The binder covers a largely helical surface of a carbohydrate kinase PfkB domain-containing protein, where leucines and a phenylalanine lie among glutamates and other polar side chains.

Target sequence: MKQERMAEKILPCMPFLDFFMPNLEEAQMITGLSDPEQMCSFFLEAGAKHVVLKMGARGSLLIGADGSRVRVPAFKVEVVDTTGCGDAWSAGFIAGLSRNLSLSEAAHLGSACGSLVASGLGSDAGIIDYESTQLFMATTPTLPLLD

The binder is an antibody Fv, with a heavy and a light chain.

Starting sequences: VH: DVQLQESGPSLVKPSQTLSLTCSVTGDSKKIFFLSWIRKFPGNRLEYMGYVDKSGSTNYNPSLKSRISITRDTSKNQYYLDLNSVTTEDTATYYCANRLLKYWGQGTLVTVSA VL: DIVLTQSPATLSVTPGNSVSLSCRASQSVSVLLHWYQQKSHESPRLLIKYASILESGIPSRFSGSGSGTDFTLSINSVETEDFGMYFCQQNSKNTSTFGGGTKLEIK

The predicted pose of the binder on its target:
């Protein structure tokens, strides 16, 4: 029921989306697929121009209809609360694009924003400072990419 | 746009392997999954399976012991092998993408002694 | 496997009248249900994707509805070019399946 309503609302929008940025659970619910690359392929086939699959500690996968592909690690942080991490990821990514960063650079910025929120460093403020985020990225190791 | 075209023999003897090729031309990057479908006499369609860009496959369980779907990325070609055919495998064979928007023209394969 | 049951098997209609074709799934397929038309000696043509989305280039007299297990393809004011076979297909699980088809023929 809820899976059907989400898919019914989201799938007609795909041809109009430059970026569709689901988390793994949402993508699984809509597509019924288990493989991250197949989930991205599903949404590209449905009409999205780019798909960003956010997979938490496993990092993120960006695939474009134009053939672009970016695999982004999560940053190694002590996780306090994952609430809002996906939204922070998306906000950081959009902020990177608005600064004319490359897809890869914007995706790394998104990953940093998500990791900062997961560690509690930005969640209550609701604001992620660009310069502080860049310092975090420069000084914080990333988790290994496993897929 | 994308064009798909099946090729291969039109006649195969029972117990042999049916082998078909799907050639993809045009904007091949729009093909994320490549499927094989067959239509039996009497207008029944059967989804045979697919292969994705990584080479991972999904097969119809009724065919699982006999079917192989593969790809050659350098040639933009996809292959169907169906082993140990019988006359019940006589059908028109199609390749298509997973959403089944792009279809080949189909090729009739007759299995007879 | 998810069984798709199409009804009726044959539907006779006078051009200008409207029809509805049914497809029922043995278990939920969400909205991952698609409708195809196949005329003699042609490849199938996608009409409706994701239960209700009209494919580009398909006349607006075609529409689809439903989710879960019960789906309907509607054709308002059938034209002579609409006669042929109609199939539903689901791709919500690992193995995709087709319905048995409905033949739309002139009355």
């Amino acid at each position: 029921m809820k899976q059907e309503r989400m898919a019914e609302k989201i799938l007609p929008c795909m041809p109009f989306l430059d970026f569709f940025m689901p988390n793994l659970e949402e993508a699984q619910m809509i597509t019924g697929l288990s493989d991250p690359e197949q989930m991205c392929s599903f949404f590209l086939e449905a009409g999205a121009k780019h798909v960003v699959l956010k997979m938490g500690a496993r990092g993120s996968l960006l695939i474009g209809a134009d053939g672009s592909r970016v695999r982004v690690p999560a940053f190694k942080v002590e996780v306090v609360d994952t609430t809002g991490c996906g939204d922070a990821w998306s906000a950081g990514f959009i902020a990177g694009l608005s600064r004319n960063l490359s897809l890869s650079e914007a995706a790394h910025l998104g990953s940093a924003c998500g990791s900062l929120v997961a560690s509690g460093l930005g969640s209550d403020a609701g604001i992620i400072d660009y310069e502080s985020t860049q310092l975090f990225m420069a000084t914080t190791p990333t988790l290994p990419l496993l897929d | 746009d994308v064009q798909l075209q099946e090729s291969g023999p039109s006649l195969v003897k029972p117990s042999q392997t049916l082998s078909l090729t799907c050639s993809v031309t045009g904007d091949s990057k729009k093909i994320f999954f490549l499927s094989w479908i067959r239509k039996f006499p009497g207008n029944r369609l059967e989804y045979m399976g697919y292969v994705d860009k990584s080479g991972s496959t999904n097969y119809n369980p009724s065919l699982k012991s006999r079917i192989s779907i593969t790809r050659d990325t350098s040639k933009n070609q996809y292959y169907l092998d169906l082993n140990s055919v019988t006359t019940e495998d006589t059908a028109t064979y199609y390749c298509a993408n997973r959403l089944l928007k792009y279809w080949g023209q189909g090729t009739l394969v007759t299995v007879s002694a | 496997d998810i069984v798709l049951t199409q009804s009726p098997a044959t539907l006779s209609v006078t051009p200008g009248n409207s029809v509805s074709l049914s497809c029922r799934a043995s278990q939920s397929v969400s909205v991952l249900l698609h409708w195809y038309q196949q005329k003699s000696h042609e490849s199938p043509r996608l009409l409706i994707k994701y239960a209700s989305i009209l494919e580009s280039g398909i006349p607006s007299r075609f529409s689809g509805s439903g989710s879960g297990t019960d789906f309907t393809l509607s054709i308002n004011s059938v034209e002579t070019e609409d006669f042929g076979m109609y199939f539903c297909q689901q791709n919500s699980k690992n193995t995709s399946t087709f319905g048995g088809g409905t033949k739309l023929e002139i009355k």

Numbering runs sequentially along each chain, without an antibody numbering scheme. Binder residues are labelled heavy or light, and all others belong to the target. The structures and every shift in binding described here come from computation, not experiment. Each mutant is made from, and compared with, the current lead, which is initially the starting design.

## Heavy F32→Q

Heavy F32→Q, in CDR-H1, is predicted to weaken binding greatly. The phenylalanine rests against target S41 and L44. Glutamine hydrogen-bonds to S41 and touches E45 but leaves L44, while light I53 gains contact with L11. The new polar interaction appears to be a poor exchange for nonpolar contact with L44.

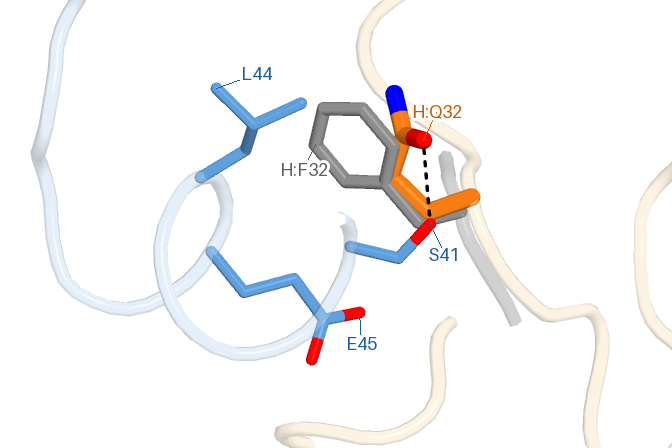
Heavy F32→Q, with the old side chain in gray, the new one in orange and target S41, L44 and E45 in blue. Only one of the repeated predictions is pictured each time, with dashes for its possible hydrogen bonds; the text goes by what most predictions agree on, which may be fewer bonds.

## Light V31→I

With light V31→I, in CDR-L1, computed binding goes down. Valine sits against target A7 and E8, and isoleucine keeps both while also reaching L11. The contacts alone do not explain the loss, but they show that touching more of the target need not improve a design.

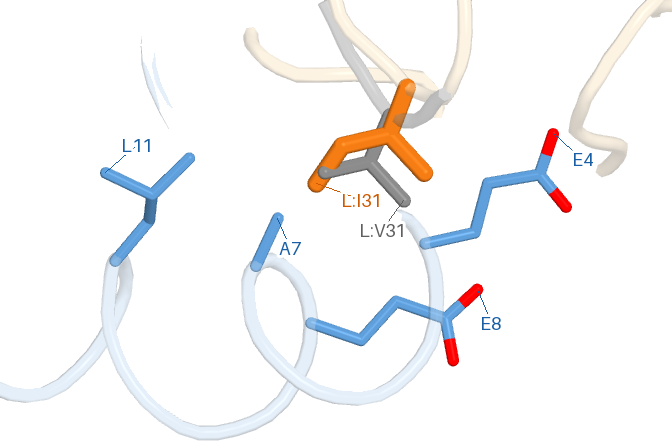
Light V31→I beside target E4, A7, E8 and L11.

## Heavy F32→H

The heavy F32→H mutant is expected to be a weaker binder. Histidine retains a ring and forms a hydrogen bond to target S41, yet, like glutamine, it loses L44. That shared loss suggests that covering the leucine matters more than bonding to the serine.

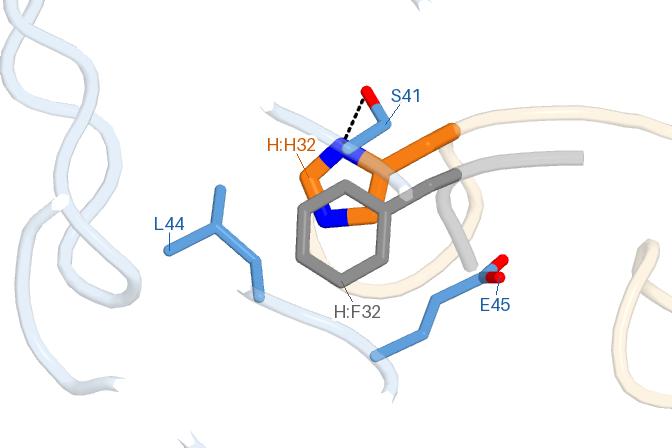
Heavy F32→H beside target S41, L44 and E45.

## Heavy F33→L

Predicted binding is much weaker after heavy F33→L, in CDR-H1. The ring lies against target Q38 and S41, whereas leucine only grazes Q38. Elsewhere, heavy F32 reaches I63, light K49 and light Y50 hydrogen-bond to the target backbone, and heavy K29 leaves D66. These gains apparently cannot replace a broad aromatic face against the helix.

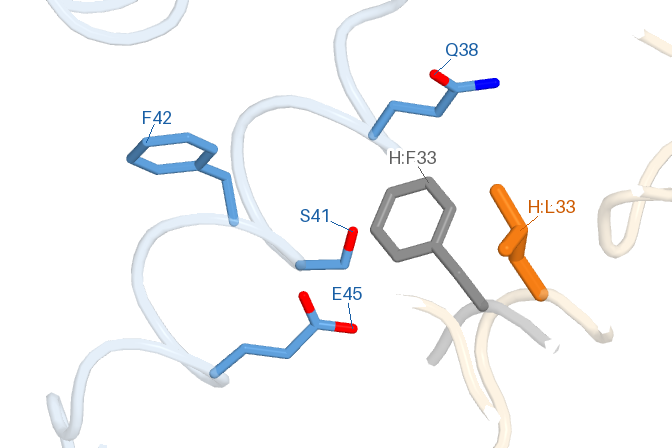
Heavy F33→L with target Q38, S41, F42 and E45.

## Heavy K29→Q

Heavy K29→Q, in CDR-H1, leaves computed binding about the same, and the lead is unchanged. Lysine contacts target D66, while glutamine merely brushes A65 and D66. Although lysine and aspartate carry opposite charges, this pairing seems to contribute little.

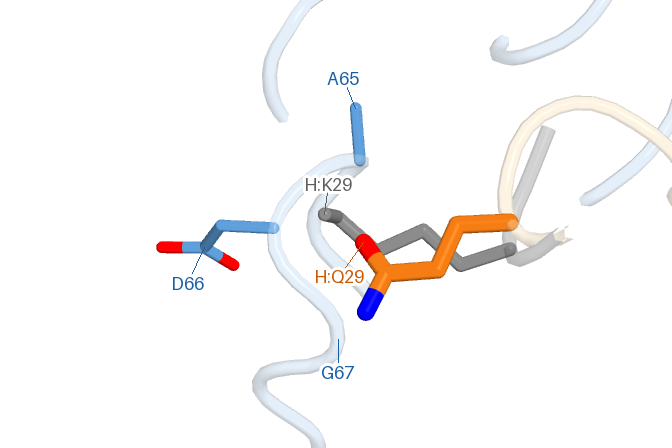
Heavy K29→Q near target A65, D66 and G67.

## Light S30→Y

Light S30→Y, in CDR-L1, sends computed binding sharply down. Serine skims target Q3, E4 and A7. Tyrosine presses against Q3 and E4, and heavy F33 gains contact with E45. The added contacts do not account for the decline, though a bulky ring may be hard to accommodate here.

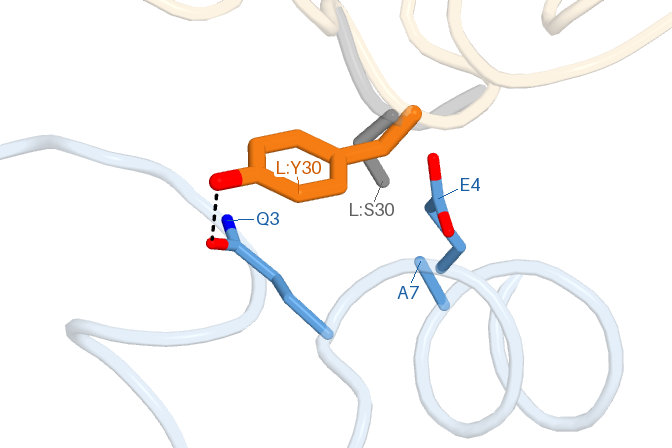
Light S30→Y beside target Q3, E4 and A7.

## Light L32→V

Light L32→V, in CDR-L1, is predicted to weaken binding substantially. Leucine meets target F42 in a nonpolar pairing. The mutant cannot be placed reliably on the target, so its contacts are unknown. Valine is shorter and branches nearer the backbone, and may fail to reach the ring.

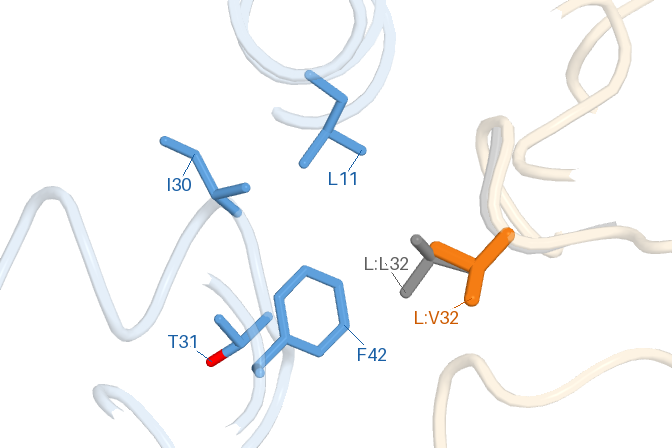
Light L32→V with target L11, I30, T31 and F42.

## Light V31→D

The light V31→D mutant is expected to be a far weaker binder. Its modelled position is too uncertain to assign contacts. Since valine lies against target A7 and E8, aspartate would plausibly remove nonpolar contact while bringing a negative charge up to an acidic helix.

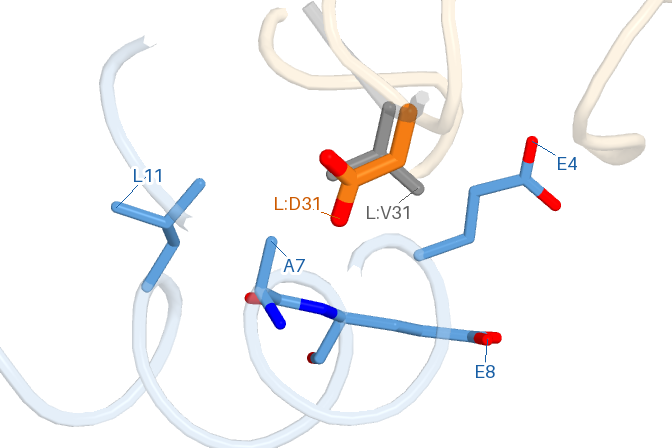
Light V31→D, overlaid on the lead's pose, with target E4, A7, E8 and L11.

## Light S28→F

Predicted binding holds roughly steady with light S28→F, in CDR-L1, and the mutation is not kept. A hydrogen bond to target E4 gives way to ring contact with the same residue. Heavy Y50 gains a hydrogen bond to Q38, the heavy R98 backbone gains one to E45, and light S30 meets Q3. The gains and the loss may simply balance.

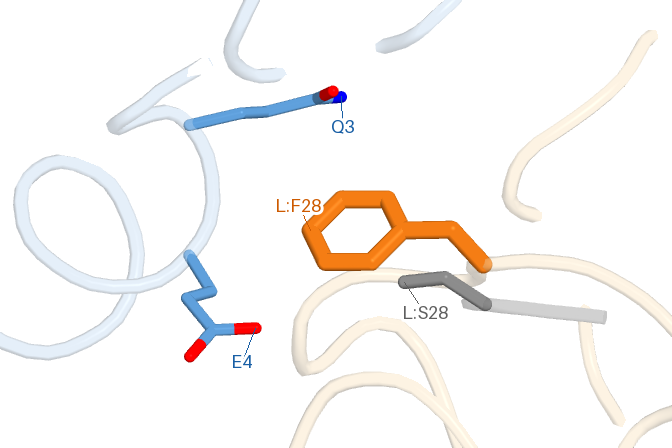
Light S28→F beside target Q3 and E4.

## Light L32→Q

With light L32→Q, computed binding falls steeply. Glutamine still contacts target F42, and light S67 gains a hydrogen bond to E8. Reaching F42 therefore seems insufficient, perhaps because a polar amide is costly to bury against a ring. Together with the valine mutant, this suggests a need for both length and nonpolar character.

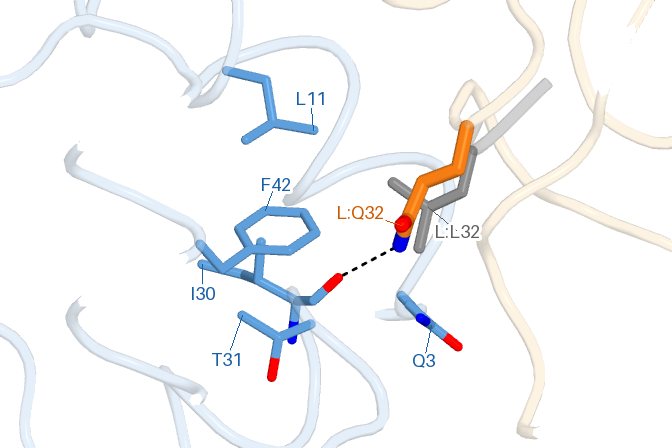
Light L32→Q with target Q3, L11, I30, T31 and F42.

## Light K93→G

Light K93→G, in CDR-L3, is predicted to strengthen binding, and this mutant becomes the current lead. Lysine has no stable contact with the target, whereas glycine makes a backbone-to-backbone hydrogen bond with T31. Lacking a side chain, glycine may let the loop adopt the shape this bond requires.

Elsewhere, heavy Y50 now lies against and hydrogen-bonds to Q38, heavy N97 hydrogen-bonds to E45, and heavy K29 leaves D66. The benefit may thus be spread over both chains.

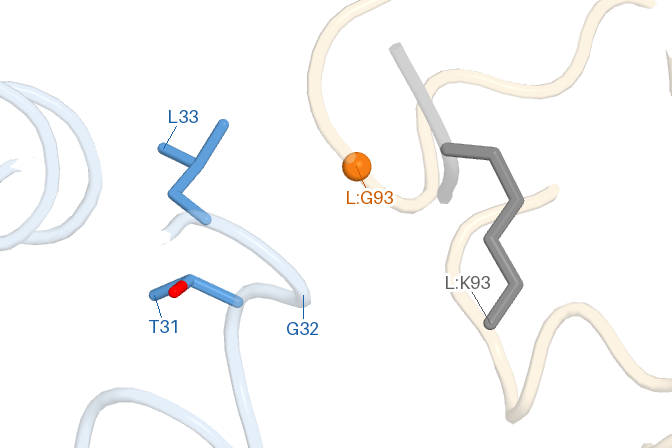
Light K93→G beside target T31, G32 and L33.

## Heavy R98→M

Predicted binding is far weaker with heavy R98→M, in CDR-H3. Arginine rests on target L33 and hydrogen-bonds through its backbone to E45. No dependable arrangement emerges for the mutant. Methionine could in principle make both contacts, so arginine's charge or shape may be what suits this acidic surface.

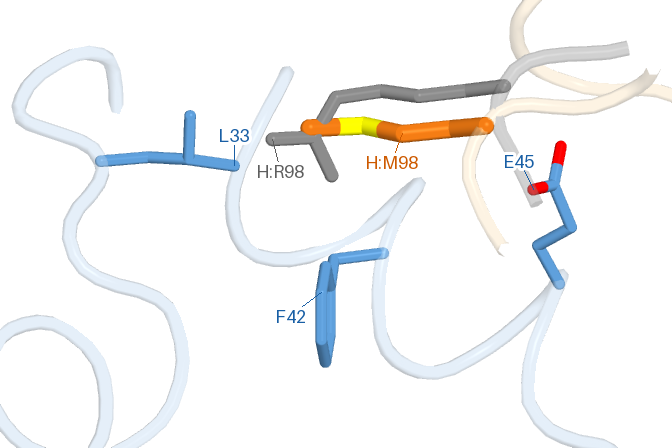
Heavy R98→M with target L33, F42 and E45.

## Light S92→F

With light S92→F, in CDR-L3, computed binding goes up, and the mutation joins light G93 in the current lead. Serine scarcely reaches target T31, while phenylalanine lies against both T31 and G32. A glycine leaves the target backbone exposed, which probably gives the flat ring a surface to settle on.

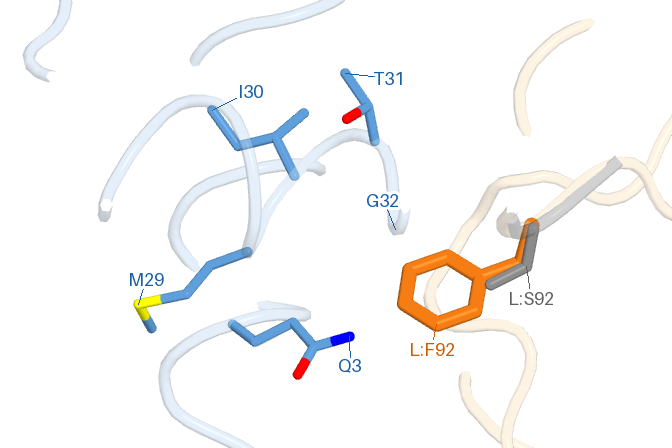
Light S92→F with target Q3, M29, I30, T31 and G32.

## Heavy F33→R

The heavy F33→R mutant is expected to be a weaker binder. Arginine keeps target S41, adds F42 and forms a salt bridge with E45, while heavy F32 reaches A65. However, both the mutated residue and heavy D52 lose Q38, and heavy R98 leaves L33. As with leucine at this position, reduced contact with Q38 is a likely cost, and a salt bridge does not make up for it.

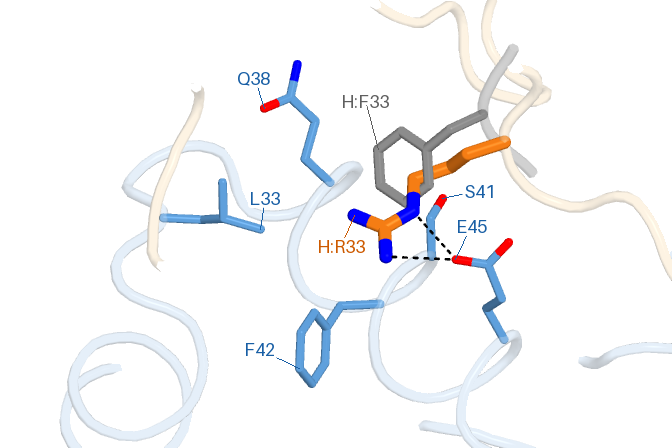
Heavy F33→R with target L33, Q38, S41, F42 and E45.

## Heavy F32→Q in the current lead

Heavy F32→Q, now made alongside light F92 and light G93, leaves predicted binding essentially unchanged and is not carried forward. Both phenylalanine and glutamine contact target S41, L44 and E45 here, and heavy K29 regains D66. In the starting design, the same mutation loses L44 and is predicted to be very costly. Retaining L44 may explain the difference, a reminder that a mutation's effect depends on its background.

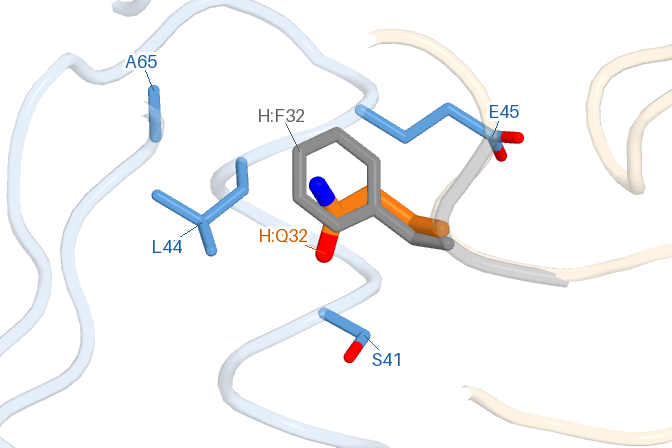
Heavy F32→Q beside target S41, L44, E45 and A65.

## Light N94→D

Computed binding stays about level with light N94→D, in CDR-L3, so the lead keeps asparagine. That residue makes only glancing contact with target G32, L33, S34 and Q38. Aspartate hydrogen-bonds to the backbone and side chain of S34, and heavy F32 reaches A65. The cost of stripping water from a charged group may cancel the value of these bonds.

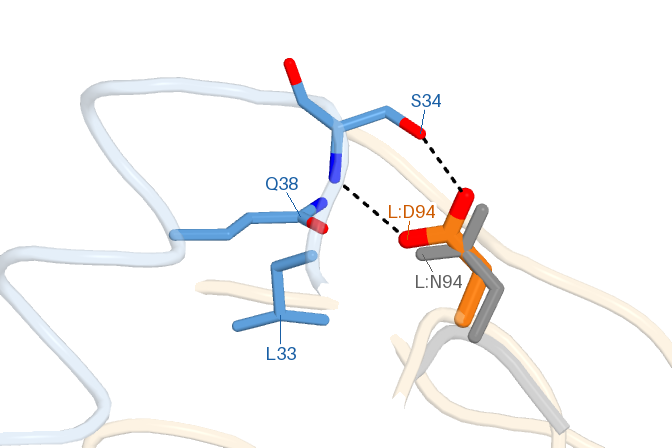
Light N94→D beside target L33, S34 and Q38.

## What the target wants

The best design overall carries light K93→G and light S92→F. It is predicted to bind more strongly than the starting design, and its interface is modelled with confidence.

Final sequences: VH: DVQLQESGPSLVKPSQTLSLTCSVTGDSKKIFFLSWIRKFPGNRLEYMGYVDKSGSTNYNPSLKSRISITRDTSKNQYYLDLNSVTTEDTATYYCANRLLKYWGQGTLVTVSA VL: DIVLTQSPATLSVTPGNSVSLSCRASQSVSVLLHWYQQKSHESPRLLIKYASILESGIPSRFSGSGSGTDFTLSINSVETEDFGMYFCQQNFGNTSTFGGGTKLEIK

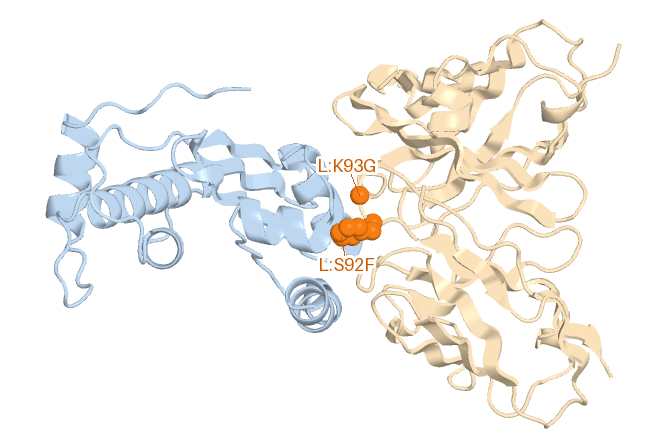
The final complex, with the target in pale blue, the binder in pale orange and the side chains that differ from the start as orange spheres.

The predictions favor an interface centred on the target helix from Q38 to A46. They prefer an aromatic ring at heavy 33 against Q38 and S41, leucine at light 32 against F42, and arginine at heavy 98 beside L33. Heavy 32 does best when it covers L44, as phenylalanine does in both backgrounds. Hydrogen bonds surround these contacts, from heavy Y50, D52 and N58 to target Q38 and from CDR-H3 to target E45, although their separate contributions are untested.

Beside target T31 and G32, the predictions favor phenylalanine at light 92 and glycine at light 93, one supplying a broad surface and the other a backbone hydrogen bond. Along the N-terminal target helix, they favor small residues, with serine at light 30 and valine at light 31. Heavy 29, light 28 and light 94 tolerate the one substitution tried at each.

The predictions argue against added bulk at light 30 or 31, negative charge near target E8, a shorter or polar side chain against F42, and giving up contact with L44 or Q38 to gain a hydrogen bond or salt bridge.